Interviewer: The target is the C-terminal domain-containing protein of the microcin J25-processing protein McjB type, from Pseudomonadota.

Target sequence: MPVSDHMRIEQLEQIASKFRRAIEMVPESSRPVSFEYFPNGSCGDSSLLLGAHFVDLEIAGFEYISGERGCQSEGTWTSHAWLERNGCVIDITADQFSDAPSPVIVADPSPWHYQFERNGAKPSDFRMWNGMGVDFLKPMYSAIKEILEEQSGGMSS

Starting minibinder: MKYVKIKQEIKDIEDFVEKLSKYAKVEVYESFDSKKYYVEFEINGFKVKLEILVNKNGVKILMKVPDYDEDDEDIVKELEEAVEKFLEKVQNA

Structure prediction before any mutation:
Amino acid sequence: MPVSDHMRIEQLEQIASKFRRAIEMVPESSRPVSFEYFPNGSCGDSSLLLGAHFVDLEIAGFEYISGERGCQSEGTWTSHAWLERNGCVIDITADQFSDAPSPVIVADPSPWHYQFERNGAKPSDFRMWNGMGVDFLKPMYSAIKEILEEQSGGMSS
Amino acid sequence: MKYVKIKQEIKDIEDFVEKLSKYAKVEVYESFDSKKYYVEFEINGFKVKLEILVNKNGVKILMKVPDYDEDDEDIVKELEEAVEKFLEKVQNA
């Protein structure tokens, strides 16, 4: 296995963790409703925002993955979403589940994600989706990018 | 300001959305614990976009501020008031 693959996992984790922290810093008045109780209820939208960020950083190949676990008759059924590229999982909202090993998971592979029955992959960049929701994610994305630029040392003046 | 909370008490969300769909484009997204509506209509030449969330905590309505008006507090306030009046009319129709 090339040494660069090991370095890429650490870099991806740093990027994902910074992105998650930026989401947490967006003021409530600047959030769409899915982010009101972040990370709860935001797994899909968070993944699509991160996907757009990866595209802007020229990190290619990640797809939006959704999956389901649990049993509807027992009231335990739920769904989740994350990004994945060739077995490498990036999930920035895992802590909405009490059994997750950490809030942010960047792993290749991620055994915790085996428990979800996966649906088909979709584009990871929210800007490639069709529907009215795109318009509500654009301002959130802009706010996140402004925060990330401020954190990277002052290109915001 | 990117979003404005629209204060509207909704008595029957399904009846309200049905009435609203006569004037607006509506998309519905359901998840295991909530329902989300995206709504688009026009008031006085302004395109209004709403996000409506329904869950166990109630109904929440969010208006996206148009990009070209987001820094004009007077225009945003007038639009907010017009939207509130329109939604009240729709609900009571």

Designer: All structures and binding effects here are predictions from modelled interfaces, not measurements.

Interviewer: Is the binder with Lys2Gly/Glu40Tyr/Lys49Glu predicted to bind less or more avidly than the start?

Designer: Far less avidly. In the starting design, Lys2 rests on target Pro139, Glu40 lies against target Met132, and Lys49 forms a salt bridge with target Asp135. Glu49 would put like charges together, but the variant has no reliable placement, so the cause is uncertain. The start remains the current lead.

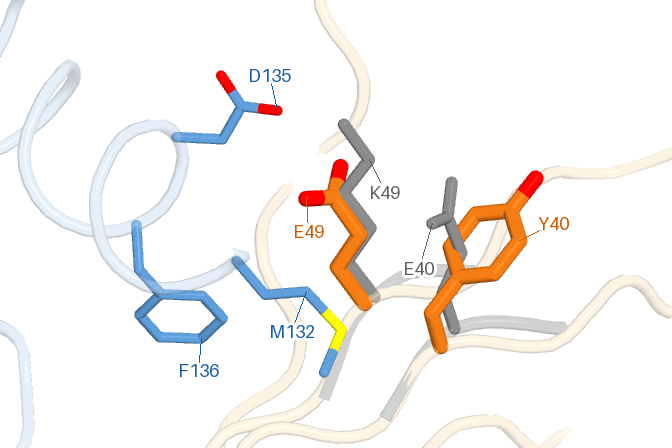
Lys49Glu and Glu40Tyr with target Met132, Asp135 and Phe136, showing old side chains in gray, new ones in orange and target residues in blue. In every panel, a dashed line is a polar contact in that particular model; a bond that most other predictions lack is treated as absent in the text.

Interviewer: What is the verdict on Phe32Leu/Glu51Phe?

Designer: Very unfavourable; predicted binding drops sharply, and both are discarded. Binder Phe32 meets target Trp77, while Glu51 hydrogen-bonds to the backbone of target Val33. Leucine gives up the aromatic pairing, and phenylalanine adds bulk that cannot make that bond. Either could matter, since no convincing complex emerges.

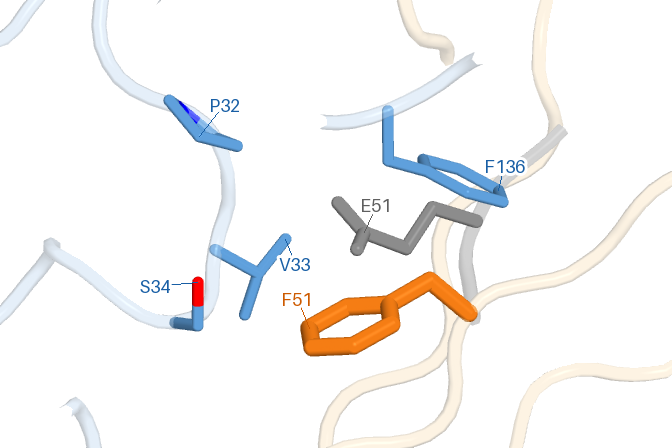
Glu51Phe beside target Pro32, Val33, Ser34 and Phe136.

Interviewer: True or false: Lys2Arg/Lys36Phe/Glu51Asp strengthens predicted binding.

Designer: False; it gets much weaker, and the lead stands. Phe36 cannot keep the salt bridge from binder Lys36 to target Asp45, and the shorter Asp51 may not reach the target's Val33 backbone. Arg2 preserves the charge. With the docking unresolved, I cannot single out one mutation.

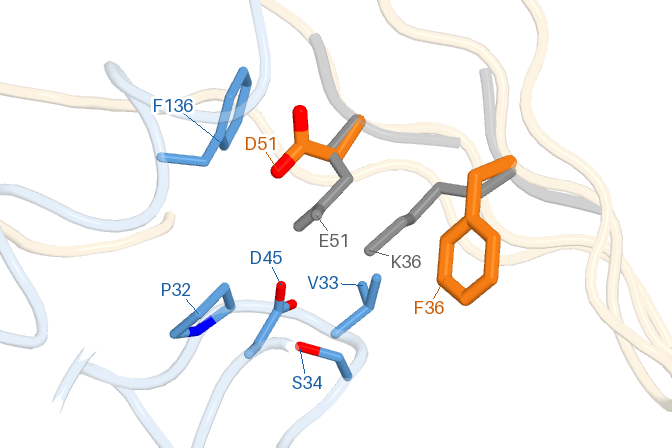
Glu51Asp and Lys36Phe, overlaid on the earlier design's pose, near target Val33, Ser34, Asp45 and Phe136.

Interviewer: Should Lys2Gln/Tyr3Pro/Leu53Met bind less or more avidly than the current lead?

Designer: Much less, by prediction, so we leave it. Tyr3, on the binder's first strand, lies across target Ser30, Arg31, Pro32, Phe136 and Pro139, and hydrogen-bonds to the Phe136 backbone. Proline removes the aromatic ring and suits strands poorly. That is a plausible cause, but the variant has no dependable pose, and the mutations facing target Pro139 and Val33 could contribute.

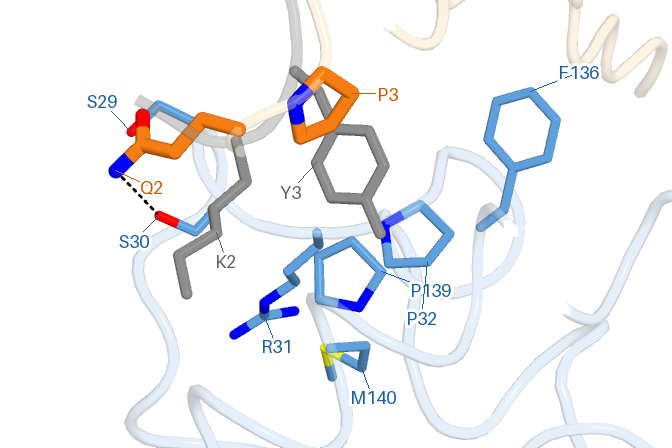
Tyr3Pro and Lys2Gln with target Ser29 to Pro32, Phe136, Pro139 and Met140.

Interviewer: How would you judge Lys25Arg/Phe32Gly/Glu40Ser?

Designer: Strongly unfavourable in the prediction, and none is kept. Binder Lys25 and Glu40 both touch target Met132, and Phe32 touches target Trp77. Serine and glycine would strip side-chain surface from two separate patches, though the complex is too uncertain to confirm this.

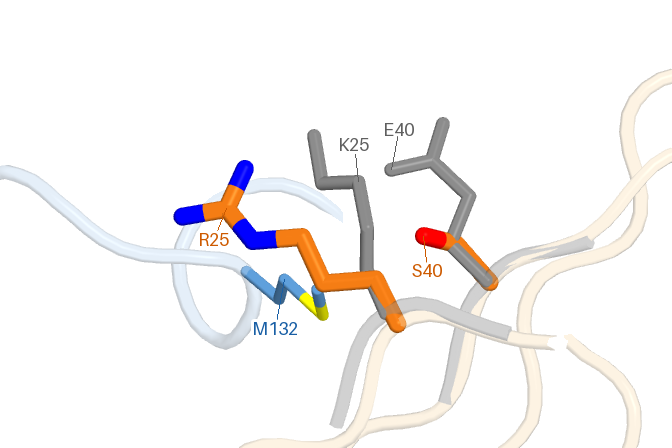
Lys25Arg and Glu40Ser, overlaid on the earlier design's pose, beside target Met132.

Interviewer: True or false: Lys49Leu alone improves binding.

Designer: False; predicted binding is essentially unchanged. On the binder's fourth strand, leucine loses the salt bridge to target Asp135 but still touches that residue and Phe136, and now reaches Met132. Binder residues 2 and 3 also gain backbone hydrogen bonds with target Ser29. These gains may offset the lost charge pair. Lys49 stays.

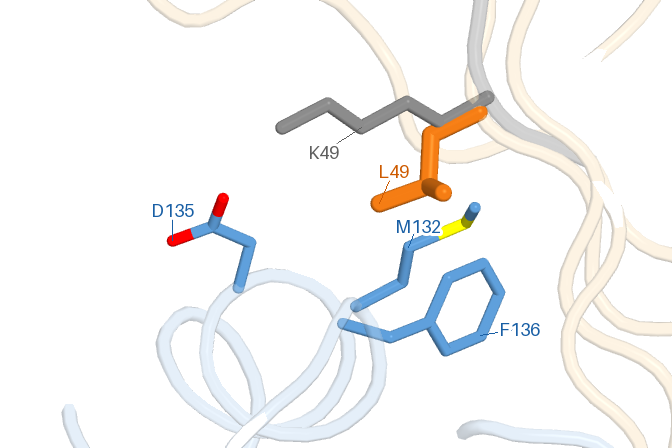
Lys49Leu against target Met132, Asp135 and Phe136.

Interviewer: Does Lys5Arg/Asn57His bind less or more avidly?

Designer: More avidly in the model, and it becomes the current lead. Lys5, on the first strand, has no steady target contact, whereas Arg5 forms a salt bridge with target Glu36. In a binder loop, Asn57 only grazes target Tyr37, while His57 settles against it. Arginine's reach and histidine's flat ring both suit their partners, so I cannot divide the credit.

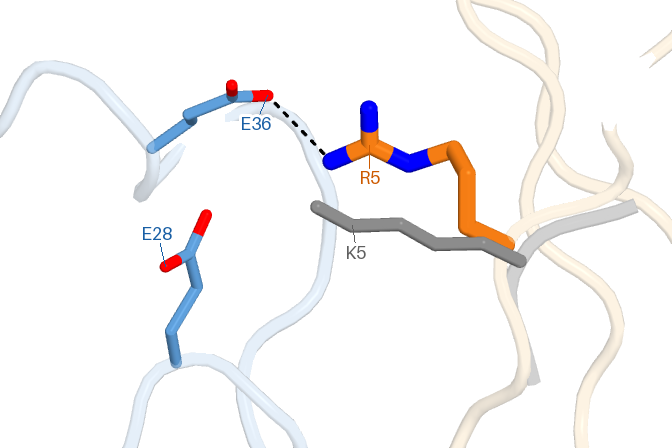
Lys5Arg near target Glu28 and Glu36.

Interviewer: Your verdict on Tyr38Phe/Leu62Met?

Designer: Unfavourable; computed binding goes down, and the lead is unchanged. Phe38 retains the tyrosine's contacts with target Met132, Gly133 and Phe136. Met62 keeps target Val33 but loses Pro32, and binder Lys49 slips away from target Asp135. The lost contacts may explain the decline, although the missing hydroxyl could matter too.

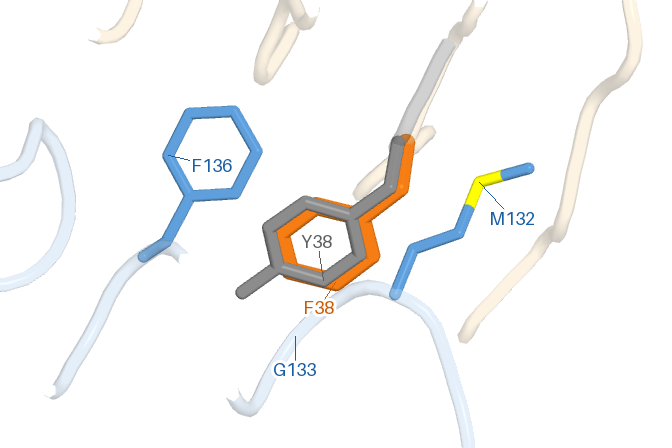
Tyr38Phe with target Met132, Gly133 and Phe136.

Interviewer: True or false: Leu62Lys strengthens binding.

Designer: True; predicted binding improves greatly, and Lys62 joins the lead. Like leucine, this fifth-strand lysine lies against target Pro32 and Val33. Its charged tip adds a salt bridge to target Glu28 and hydrogen bonds to the backbone of Glu28 and Arg31. It seems to satisfy both the nonpolar and polar parts of this loop. Binder Arg5 now pairs with Glu28 as well, while Lys2 and Tyr3 gain bonds to the target backbone at Ser29 and Met140, respectively.

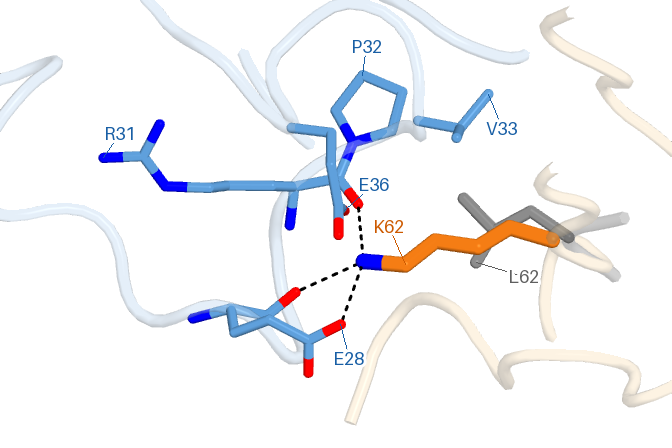
Lys62 replacing leucine, in the mutation Leu62Lys, among target Glu28, Arg31, Pro32, Val33 and Glu36.

Interviewer: Is Lys60Thr expected to bind less or more avidly than this lead?

Designer: About equally, by prediction, so Lys60 remains. In this lead, the lysine only brushes target Val33, Glu36 and Tyr37, and threonine does the same. Small contacts come and go elsewhere, but position 60 appears to contribute little here.

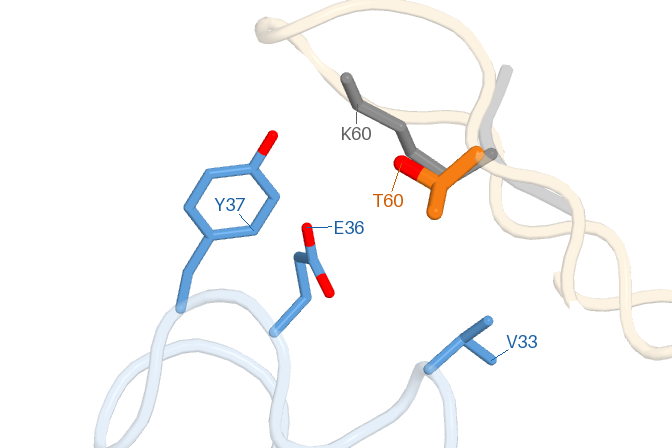
Lys60Thr near target Val33, Glu36 and Tyr37.

Interviewer: What do you make of Val26Ile/Tyr38Asn/Leu50Phe?

Designer: Very unfavourable; modelled binding falls steeply, and we drop it. Binder positions 26 and 50 hardly meet the target before or after. Asn38 still touches target Met132 and Phe136 but loses Gly133, and binder Tyr3 loses its bond to target Met140. The missing ring is a reasonable suspect, though larger residues at 26 and 50 could also strain the binder's fold.

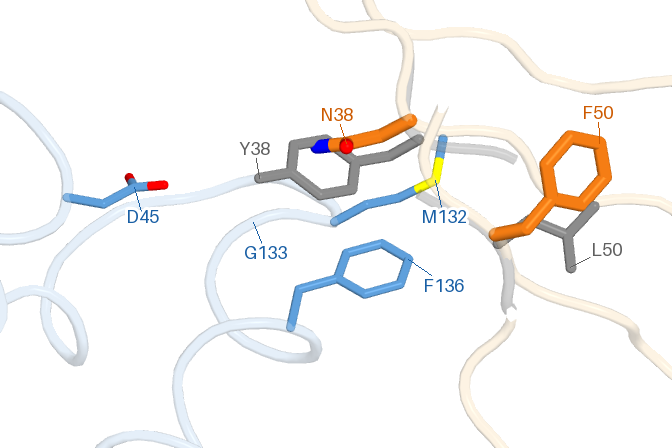
Tyr38Asn and Leu50Phe with target Asp45, Met132, Gly133 and Phe136.

Interviewer: True or false: Tyr3Lys/Glu51Gln/Lys60Gly improves binding.

Designer: False; it is predicted to be far weaker, with no trustworthy arrangement on the target, and is set aside. Binder Tyr3 spans the target's Ser29 to Pro32 loop and the helix bearing Phe136, a surface that flexible, charged lysine may cover poorly. Gln51 would remove a negative charge near target Asp45, and Gly60 could loosen a binder strand. Their separate effects are unknown.

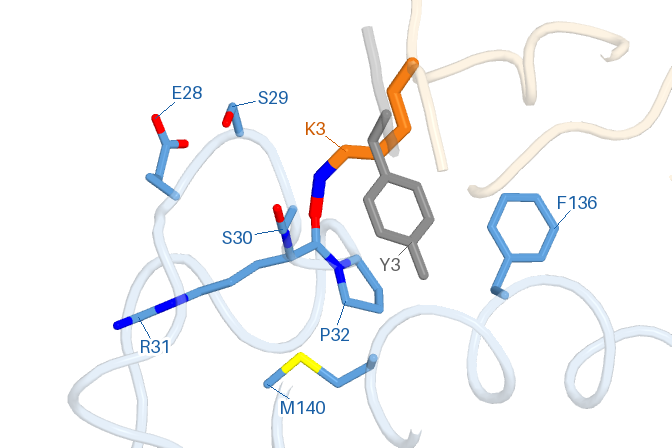
Tyr3Lys with target Glu28 to Pro32, Phe136 and Met140.

Interviewer: Does Arg5Asp bind less or more avidly?

Designer: Far less avidly in the prediction, so Arg5 stays. The arginine forms salt bridges with target Glu28 and Glu36. Aspartate loses these and places its own negative charge near Glu28, while binder Lys2 loses its hold on target Ser29, Ser30 and Pro139. This single mutation suggests that the acidic patch needs a positive partner.

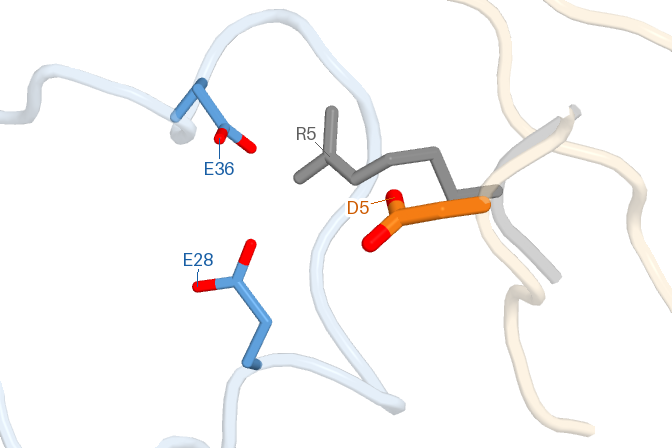
Arg5Asp facing target Glu28 and Glu36.

Interviewer: What is your verdict on Phe32Tyr?

Designer: Neutral; predicted binding is flat, and it is not adopted. From this binder loop, either ring rests against target Trp77 and Thr78. The added hydroxyl makes no new bond, which probably explains the tie.

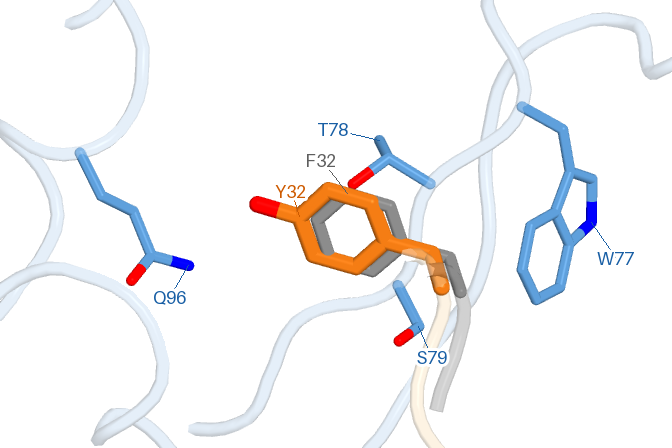
Phe32Tyr beside target Trp77, Thr78, Ser79 and Gln96.

Interviewer: True or false: Tyr38Ile strengthens binding.

Designer: False; computed binding gets much weaker, and Tyr38 is retained. Isoleucine keeps target Met132 and Phe136 but loses Gly133, and the binder shifts. New contacts form, including binder Tyr29 with target Trp129, while Lys2 loses its target contacts. Hydrophobicity alone seems insufficient on this third strand. A flat ring probably fits the small glycine's surroundings better than a branched side chain.

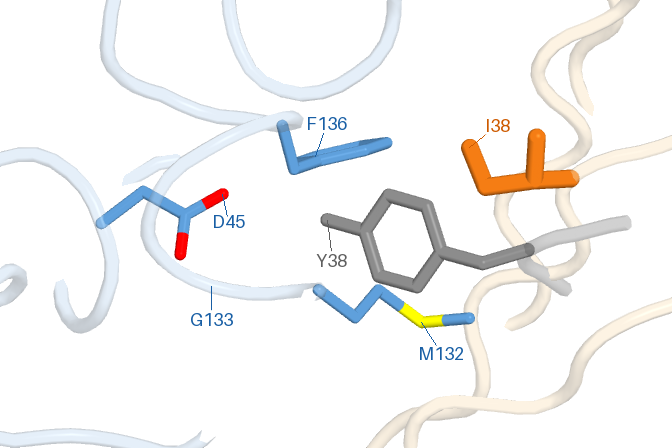
Tyr38Ile with target Asp45, Met132, Gly133 and Phe136.

Interviewer: Would Phe32His/Lys36Ile/Glu51Gly bind less or more avidly than the current lead?

Designer: More avidly, the prediction says, and all three are carried forward. His32 keeps the ring contact with target Trp77 and Thr78 and adds hydrogen bonds to Thr78 and Ser79. Ile36 exchanges a salt bridge with target Asp45 for close contact with target Val33 and Ser34. Gly51 gives up the bond to the Val33 backbone, but also removes a negative charge near Asp45. That relief may matter more once Lys36 is gone. Binder Lys64 also gains a salt bridge to target Asp135. The gain belongs to the combination.

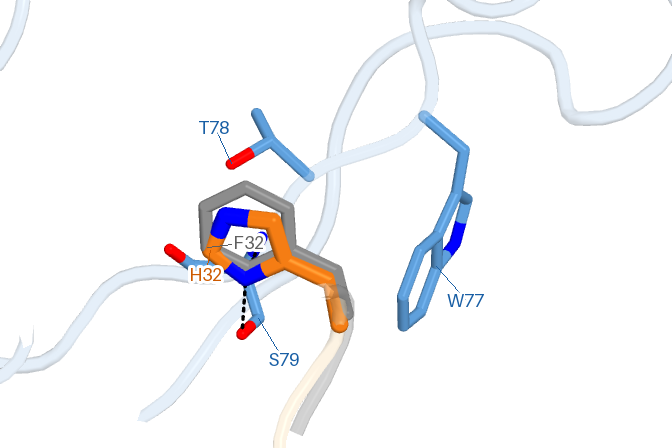
Phe32His with target Trp77, Thr78 and Ser79.

Interviewer: How do you rate Lys2Arg/Tyr3Ile/Gly51Ser?

Designer: Neutral; expected binding holds level, and the lead stays. Arg2 only skims target Ser29. Ile3 keeps the backbone pairing with Ser29 and touches target Pro32, Phe136 and Pro139, but loses tyrosine's other contacts. Meanwhile Ser51 fits against target Val33 and Phe136, and binder Met1 reaches target Lys138 and Pro139. These gains may balance the losses, which include bonds from binder His32 and Lys62. So tyrosine is replaceable at position 3, at least in this combination.

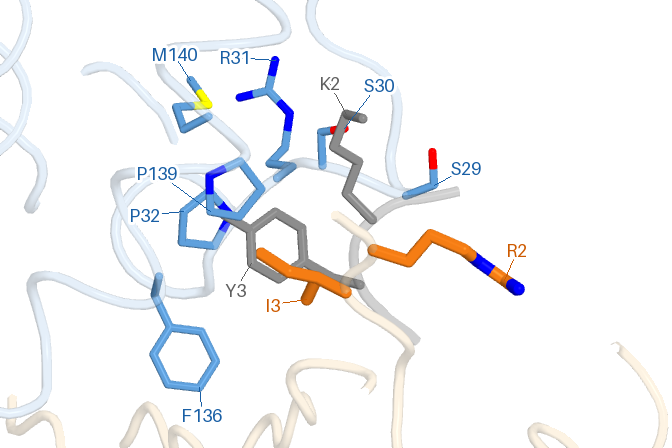
Tyr3Ile and Lys2Arg with target Ser29 to Pro32, Phe136, Pro139 and Met140.

Interviewer: True or false: Lys64Leu improves binding.

Designer: False; the prediction is essentially unchanged, and Lys64 is kept. On the fifth strand, leucine preserves contact with target Asp135, Phe136 and Pro139 but loses the salt bridge to Asp135. As at binder position 49, covering this helix may matter more than the charge pair.

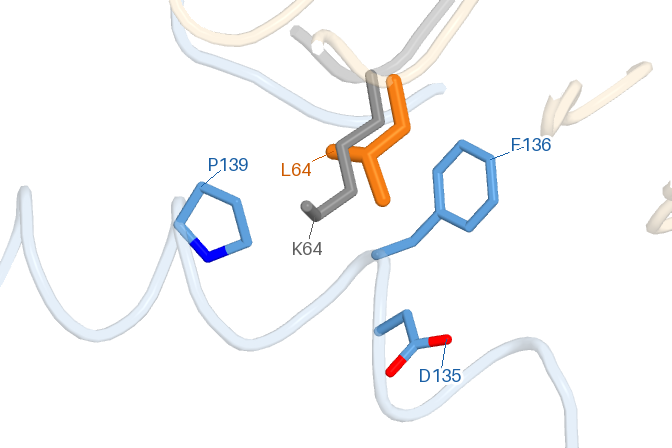
Lys64Leu against target Asp135, Phe136 and Pro139.

Interviewer: Which design comes out best overall?

Designer: The one carrying Lys5Arg/Phe32His/Lys36Ile/Glu51Gly/Asn57His/Leu62Lys. It is predicted to bind far better than the start, with a confidently modelled interface.

Final sequence: MKYVRIKQEIKDIEDFVEKLSKYAKVEVYESHDSKIYYVEFEINGFKVKLGILVNKHGVKIKMKVPDYDEDDEDIVKELEEAVEKFLEKVQNA

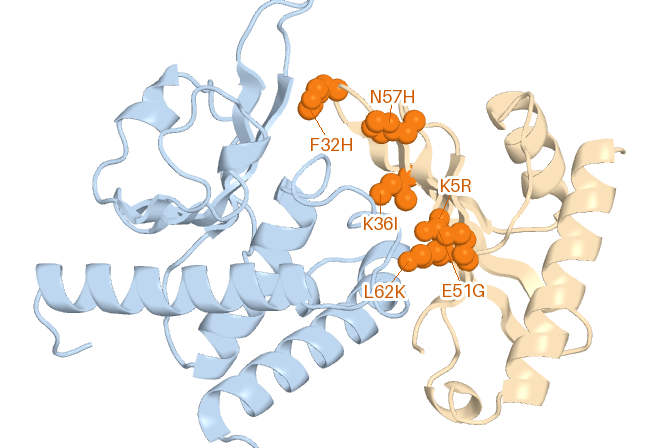
The whole final complex, with the target pale blue, the binder pale orange and side chains that differ from the start as orange spheres.

Interviewer: What does this target want from a binder?

Designer: The predictions favour long, positive side chains at binder positions 5 and 62, facing the target's acidic Glu28 and Glu36 patch. Lys62 is the clearest single gain. They favour tyrosine at 38 over target Met132, Gly133 and Phe136, and tyrosine or possibly isoleucine at 3 against target Pro32, Phe136 and Pro139.

With support only from combined mutations, they also favour histidine at 32 beside target Trp77 to Ser79, histidine at 57 against target Tyr37, and isoleucine at 36 with a small, uncharged residue at 51 near target Val33. Binder positions 49 and 64 each accept lysine or leucine, and 60 accepts threonine.

The clearest things to avoid are a negative charge at binder position 5 and loss of the ring at 38. Proline or lysine at 3 and bulk at 51 are also suspect, though they appear only alongside other mutations.